# Fitting a nanobody to a YopX domain

An oily protein surface poses a problem of shape: nonpolar side chains must fit closely, while any polar group buried with them needs a partner to replace the water it loses. The target here, a YopX protein domain-containing protein from metagenomes, presents aromatic and aliphatic side chains mixed with polar ones. No binding was measured, and every structure and outcome below is a computed prediction.

Target sequence, possibly one domain of the protein: MNNIKFRQAIFLGDEFHHWHYWGFIDGAFIGPETNLSSTSEALKNSQMFTTLLDKNKARIYEGDKVKDWHNDYKAVVVEWDEGWSGFAPFINFTNHHQSDMTEVIGNIYESD

Starting nanobody: EVQLVESGGGLVQAGGSLRLSCVASGITISTNLVAWYRQPPGNERDWVATIFRGFTGYADSVKGRFTVSRDNAKNTLYLQMNSLEPEDTATYYCWDFLNAIWGQGTLVTVSS

Co-folded model of the target and the binder:
């Protein structure tokens, strides 16, 4: 299964409005939203699916705020780490079994 | 100017192998979402393979036979095609999602 998937933050003016989900969805490719943004802006505002699920079976994306026992239940932003070729804080985790104690509690674009 | 130039196509007997290249200019392959598509005679373009951040995805019809890769120093995307079948006959295109740009294509013909 192709797990290259993204969510693109869509803004109205300076305010977050909604997510556009794109990439390989249900065996087909869906492109980023480019009616309101250039392709460059669309990719800049896109966050990659980590291939991991949290304790509630929610997909964990780059840019999510997460907590679990690895970080003493303090909020940490999920980020791609070029040096380890993986997503912090999950570097060296195996598949979604290691993230089933993780909780997504927000993300960098949506206000609490 | 962004350009993608495919090469390496040709006539090959079933069971054979070919390696396609897609040389990019005006963009950096290593930071972009890039893919191979193919258009069989008289048909639409079909997705073949994608690479991003070391993650790869393949159409079911080519899994285990084709390998997508890149050489960042040469800014080049590759498609290694093994165990070729007559059904693989198509014009092969590389595609850059960021710029919505196709290459000119390279013809692969697989004979019995």
């Amino acid at each position: 299964m192709n797990n290259i998937k993204f969510r693109q933050a869509i803004f109205l003016g300076d305010e977050f409005h909604h997510w556009h989900y794109w990439g390989f969805i249900d065996g087909a490719f869906i492109g980023p939203e480019t009616n309101l943004s250039s392709t460059s802006e669309a990719l800049k505002n896109s966050q990659m699916f980590t291939t991991l699920l949290d304790k509630n079976k929610a997909r964990i994306y780059e840019g999510d705020k997460v907590k679990d026992w690895h970080n003493d239940y303090k909020a940490v932003v999920v980020e791609w780490d070029e040096g380890w070729s993986g997503f912090a804080p999950f570097i060296n985790f195996t598949n979604h079994h290691q993230s089933d104690m993780t909780e997504v509690i927000g993300n960098i674009y949506e206000s609490d | 100017e962004v350009q993608l130039v495919e090469s390496g196509g040709g006539l090959v007997q079933a069971g054979g192998s070919l390696r396609l290249s897609c040389v990019a200019s005006g963009i950096t392959i290593s930071t972009n979402l890039v893919a191979w598509y193919r258009q069989p005679p008289g048909n639409e373009r079909d997705w073949v393979a994608t690479i991003f951040r070391g993650f790869t995805g393949y159409a079911d019809s080519v899994k285990g036979r084709f390998t997508v890769s890149r050489d960042n120093a040469k800014n080049t995307l590759y498609l290694q095609m093994n165990s070729l079948e007559p059904e693989d006959t198509a014009t092969y295109y590389c595609w850059d999602f960021l710029n919505a740009i196709w290459g000119q294509g390279t013809l692969v013909t697989v004979s019995s």

Numbering runs sequentially along each chain, without an antibody numbering scheme. Edits are always in the binder, and each mutant is compared with the reference, the best design so far.

## 1. Phe52Leu and Leu98Ala

Phe52 in CDR2 rests against target Phe6 and Met48. Leu98 in CDR3 touches target Thr39, Ser40 and Leu43, and its backbone hydrogen-bonds to that threonine. Introduce both edits and what you get is a steep decline in predicted binding. No reliable pose emerges. Both remove nonpolar surface, but their effects cannot be separated.

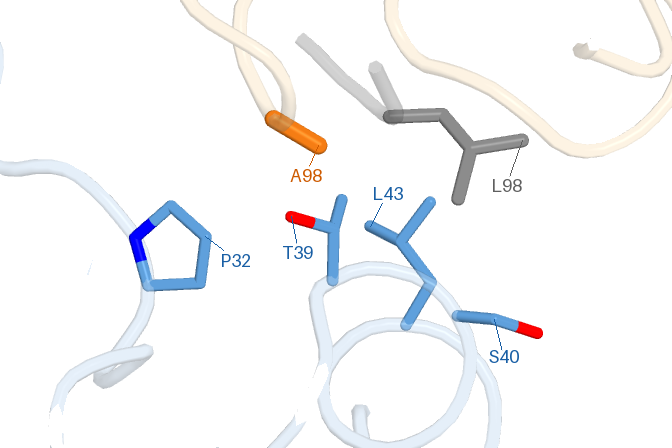
Leu98Ala near target Thr39, Ser40 and Leu43, with the old side chain gray, the new one orange and target residues blue. In every panel, a dashed line is a polar contact in that particular model; the text goes by what most predictions agree on, which may be fewer bonds.

## 2. Phe97Met

Phe97 in CDR3 leans on target Phe29. The edit is predicted to stabilize the complex. Met97 keeps that contact and reaches target Trp22 and Leu43, while binder Leu33, Trp47 and Trp95 gain contacts with target Phe24, Gly27 and Phe29, respectively. A flexible chain may follow this surface better than a rigid ring. This mutant becomes the reference.

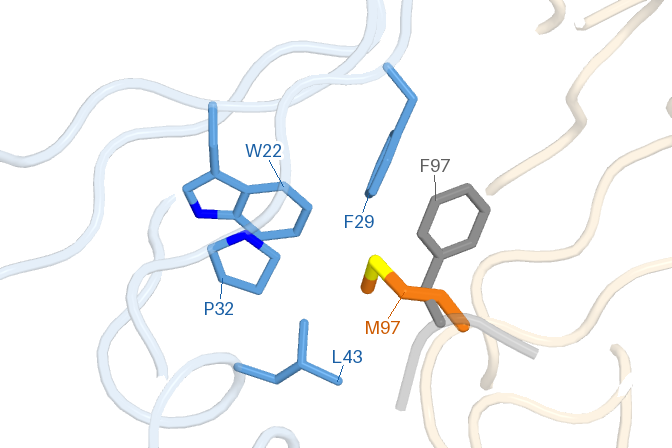
Phe97Met among target Trp22, Phe29, Pro32 and Leu43.

## 3. Thr31Asn

Thr31 in CDR1 has no consistent contact with the target. The predicted binding outlook for Thr31Asn is neutral. Asn31 only grazes target Glu82, and binder Met97 picks up target Pro32. A polar swap at the rim probably buries too little to matter, and the reference stands.

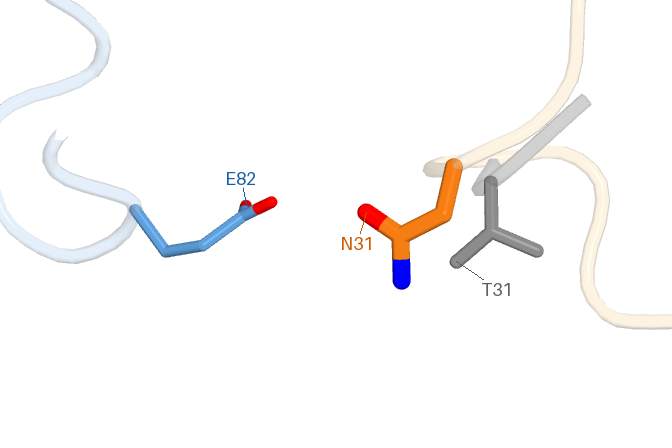
Thr31Asn beside target Glu82.

## 4. Met97Phe and Leu98Arg

Met97 touches target Trp22, Phe29 and Leu43, while Leu98 meets target Ser40 and Leu43. For this mutant, predicted binding stays about the same. Phe97 retains only target Phe29, and Arg98 only target Leu43. Binder Trp47 and Thr50 gain target Phe29, while some contacts with target Phe24 and Gly27 disappear. Gains may offset losses, and neither edit is kept.

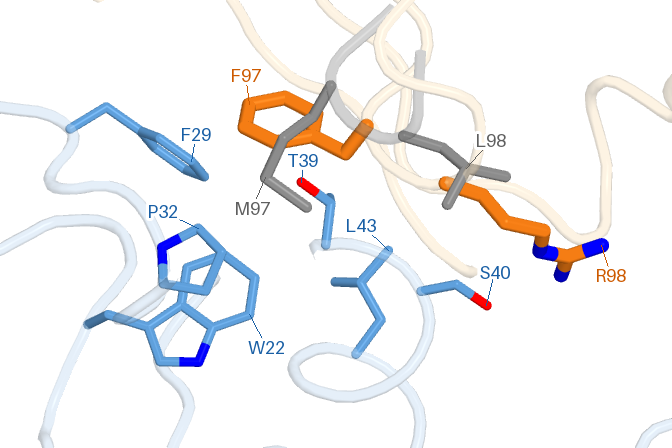
Met97Phe and Leu98Arg near target Trp22, Phe29, Ser40 and Leu43.

## 5. Phe52Arg and Arg53His

Phe52 covers target Phe6 and Met48. Its CDR2 neighbor Arg53 forms a salt bridge with target Glu62 and lies against target Trp80. If you make these edits, predicted binding drops sharply. The mutant has no dependable placement. Either could be responsible: arginine brings charge to an oily patch, and histidine is shorter and mostly uncharged, a poor partner for glutamate.

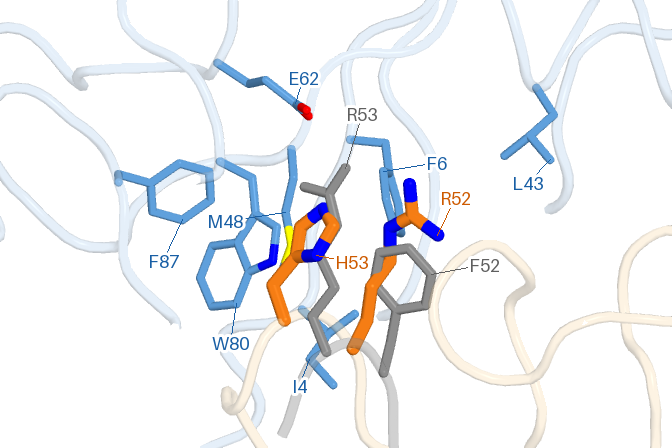
Phe52Arg and Arg53His near target Phe6, Met48, Glu62 and Trp80.

## 6. Arg53Asn and Leu98Arg

Arg53 pairs with target Glu62, and Leu98 contacts target Ser40 and Leu43. Introduce these edits and you get a large predicted decline in binding, with no trustworthy pose. Arg98 was tolerated in mutant 4, albeit beside Phe97, so suspicion falls on the loss of Arg53's charge and reach.

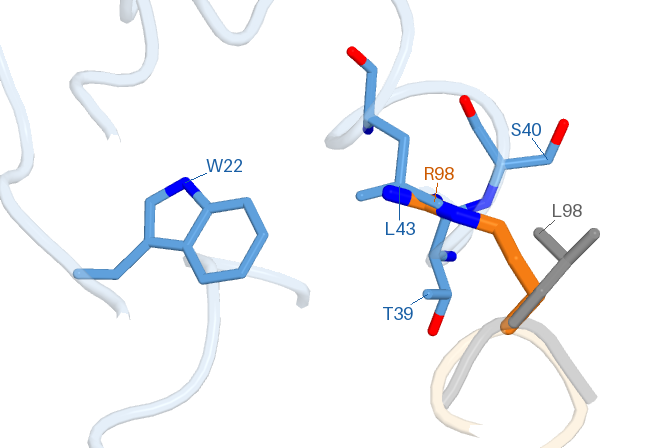
Leu98Arg, laid onto the earlier design's pose, near target Trp22, Thr39, Ser40 and Leu43.

## 7. Leu33Arg and Phe52Leu

Leu33 in CDR1 sits against target Phe6 and Phe24, and Phe52 against target Phe6 and Met48. The pair of edits is predicted to destabilize the complex severely. The binder's position becomes uncertain. Burying a charge among rings could be costly, as could losing the aromatic ring at 52, which mutant 1 also lacked.

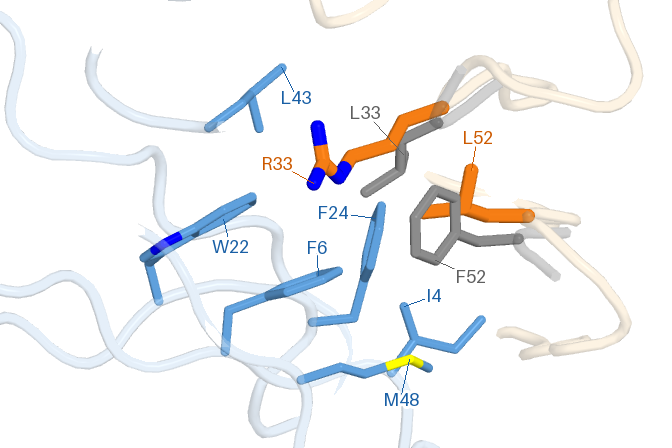
Leu33Arg and Phe52Leu, laid onto the earlier design's pose, near target Phe6, Phe24 and Met48.

## 8. Arg53Gly and Leu98Arg

Arg53 engages target Glu62 and Trp80, while Leu98 rests by target Ser40 and Leu43. The computed binding outlook is strongly negative. No convincing complex forms in the model. Glycine offers neither a charge for the glutamate nor surface for the tryptophan, and may also loosen CDR2.

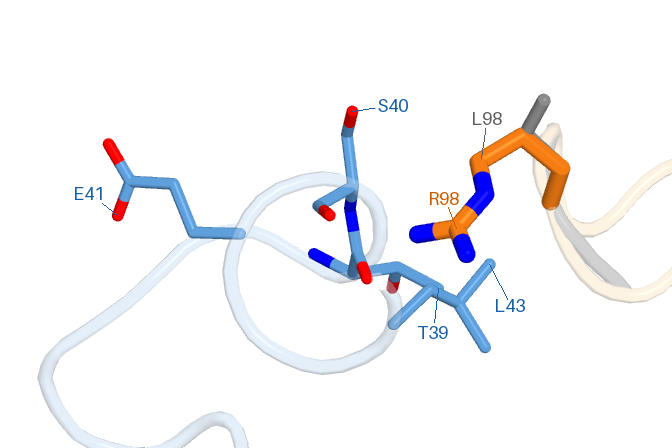
Leu98Arg, laid onto the earlier design's pose, beside target Thr39, Ser40, Glu41 and Leu43.

## 9. Arg53Val and Leu98Arg

Valine now replaces the arginine that meets target Glu62 and Trp80, and arginine again replaces the leucine by target Ser40 and Leu43. For this mutant, predicted binding deteriorates greatly, and the pose is unresolved. A short nonpolar side chain apparently cannot stand in for Arg53, although Arg98 may contribute. The reference is still mutant 2.

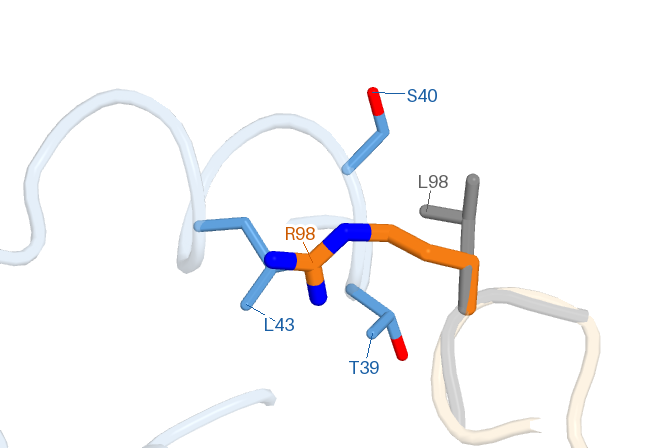
Leu98Arg, laid onto the earlier design's pose, against target Thr39, Ser40 and Leu43.

## 10. Phe55Pro and Tyr58Arg

In CDR2, Phe55 nestles among target Ile4, Met48, Trp80 and Phe87, while Tyr58 brushes target Asn2. If you make these edits, predicted binding falls a long way. The binder adopts a different pose, with Pro55 retaining only target Trp80 and Phe87, and Arg58 skimming target Ser85. Proline probably underfills the pocket and may distort the loop, though its effect is not isolated.

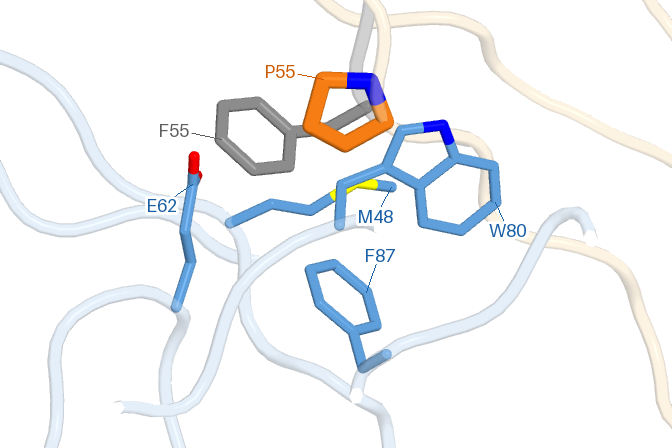
Phe55Pro near target Met48, Glu62, Trp80 and Phe87, with the old binder laid onto the new pose.

## 11. Phe52Tyr and Phe55Trp

Phe52 touches target Phe6 and Met48, and Phe55 occupies the adjoining pocket by target Trp80 and Phe87. Introduce these larger rings and the result is a major predicted loss of binding. No pose can be assigned with confidence. Crowding is plausible, particularly from the bulky tryptophan.

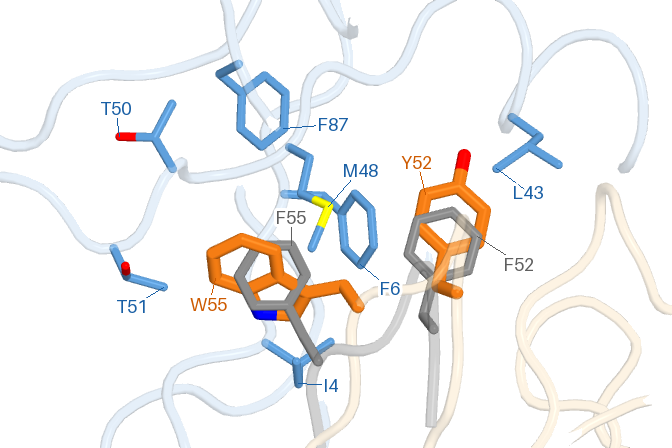
Phe52Tyr and Phe55Trp near target Ile4, Phe6, Met48 and Phe87.

## 12. Phe52Tyr and Trp95Val

Phe52 contacts target Phe6 and Met48, and Trp95 in CDR3 contacts target Phe29. Together the edits are predicted to stabilize the complex. Tyr52 adds target Ile4, while Val95 makes no lasting contact. Binder Leu33 trades target Phe6 for Phe29, Leu98 takes over target Trp22 from Met97, and Asn99 hydrogen-bonds to target Thr39.

Removing the tryptophan may let CDR3 resettle, but neither edit can be credited alone. Both enter the reference. Since Tyr52 is accommodated here, Trp55 looks the likelier problem in mutant 11.

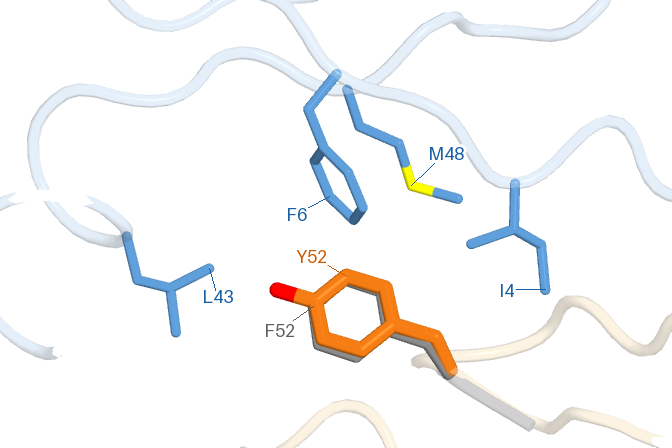
Phe52Tyr among target Ile4, Phe6, Leu43 and Met48.

## 13. Tyr52Phe and Phe55Tyr

Tyr52 touches target Ile4, Phe6 and Met48, while Phe55 meets target Ile4, Met48, Thr51, Trp80 and Phe87. The predicted binding outlook for moving the hydroxyl between them is negative. Both rings keep their partners, so contacts do not explain the decline. A hydroxyl may be unwelcome in the oily pocket at 55, or useful at 52. The reference is unchanged.

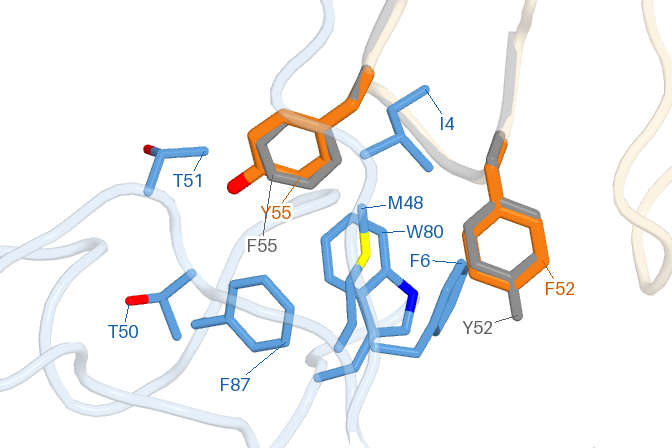
Tyr52Phe and Phe55Tyr near target Ile4, Phe6, Met48, Trp80 and Phe87.

## 14. Thr50Trp and Arg53Trp

Thr50 in CDR2 fits against target Ile4 and Phe24, and Arg53 meets target Glu62 and Trp80. For this mutant, predicted binding deteriorates drastically, leaving no credible pose. Tryptophan may overfill the space at 50, and at 53 it cannot form the salt bridge.

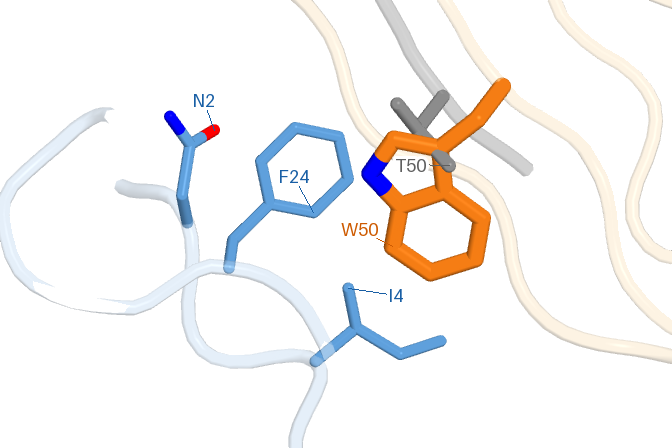
Thr50Trp beside target Asn2, Ile4 and Phe24.

## 15. Gly57Ser and Leu98Pro

Gly57 in CDR2 lightly brushes target Met1, Asn2 and Ile4, while Leu98 now lies against target Trp22 and Pro32. If you make these edits, predicted binding goes up. Ser57 hydrogen-bonds to target Asn2, and Pro98 adds target Leu43 to the leucine's partners. Binder Asn99 settles against target Thr39, though Phe55 loses target Ile4. The new hydrogen bond and a stiffer CDR3 could each help. Both edits join the reference.

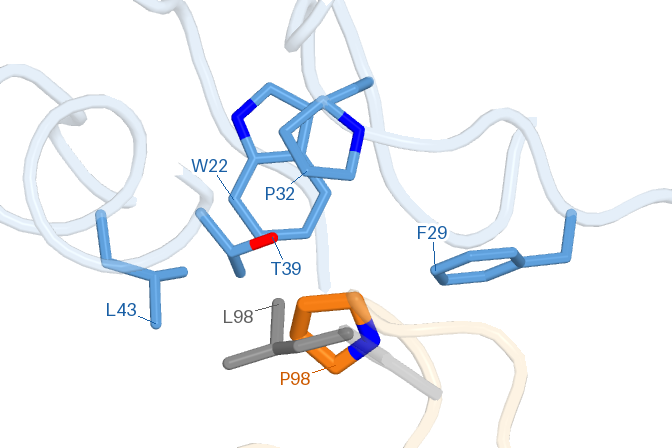
Leu98Pro among target Trp22, Phe29, Pro32, Thr39 and Leu43.

## 16. Pro98Asn

Pro98 is tucked against target Trp22, Pro32 and Leu43. Introduce asparagine and what you get is a decline in predicted binding. The pose shifts, Asn98 only grazes target Ser40 and Leu43, and binder Ser57 loses its hydrogen bond to target Asn2. This lone edit suggests that proline's compact, rigid ring helps seat the whole binder, so Pro98 stays.

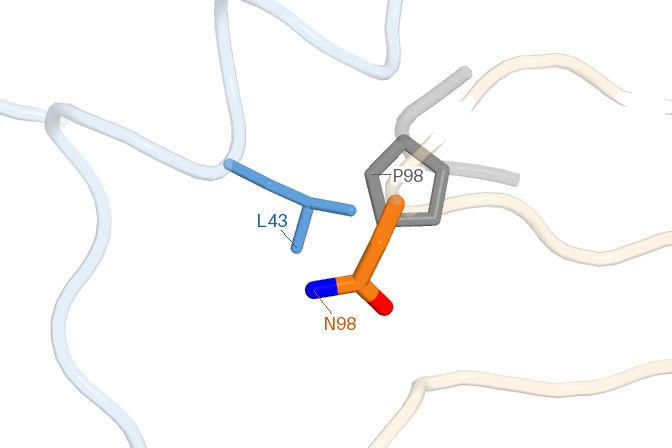
Pro98Asn beside target Leu43, with the old binder laid onto the new pose.

## What this target wants from a binder

The best design is mutant 15, carrying Phe52Tyr, Gly57Ser, Trp95Val, Phe97Met and Leu98Pro. Its interface is modelled confidently, and its predicted binding is far better than the starting nanobody's.

Final sequence: EVQLVESGGGLVQAGGSLRLSCVASGITISTNLVAWYRQPPGNERDWVATIYRGFTSYADSVKGRFTVSRDNAKNTLYLQMNSLEPEDTATYYCVDMPNAIWGQGTLVTVSS

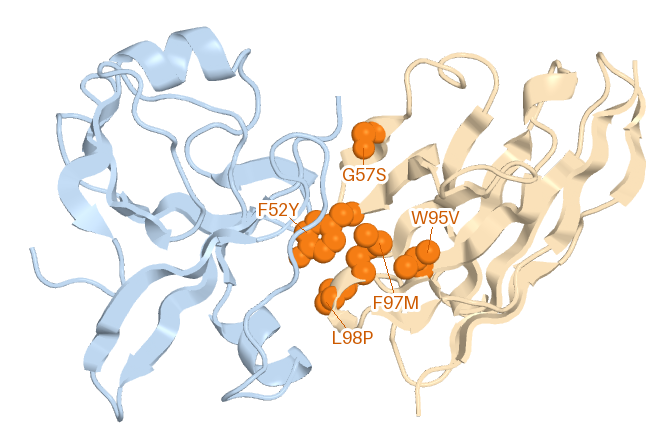
The final complex, with the target pale blue, the binder pale orange and side chains that differ from the start as orange spheres.

In CDR2, the predictions favor an aromatic ring at 52 against target Ile4, Phe6 and Met48, and phenylalanine at 55 against target Met48, Trp80 and Phe87. Between them they favor Arg53, paired with target Glu62. Small polar Thr50 and Ser57 hydrogen-bond to target Asn2.

Nonpolar binder residues cover the rest: Leu33 and flexible Met97 meet target Phe24 and Phe29, framework Trp47 also reaches target Phe24, and Pro98 fits target Trp22, Pro32 and Leu43. Binder Asn99 adds a hydrogen bond to target Thr39.

The predictions argue against asparagine at 98. On the less direct evidence of paired edits, they also disfavor replacing Arg53 or Phe55, losing the ring at 52, placing charge at 33 and adding bulk at 50.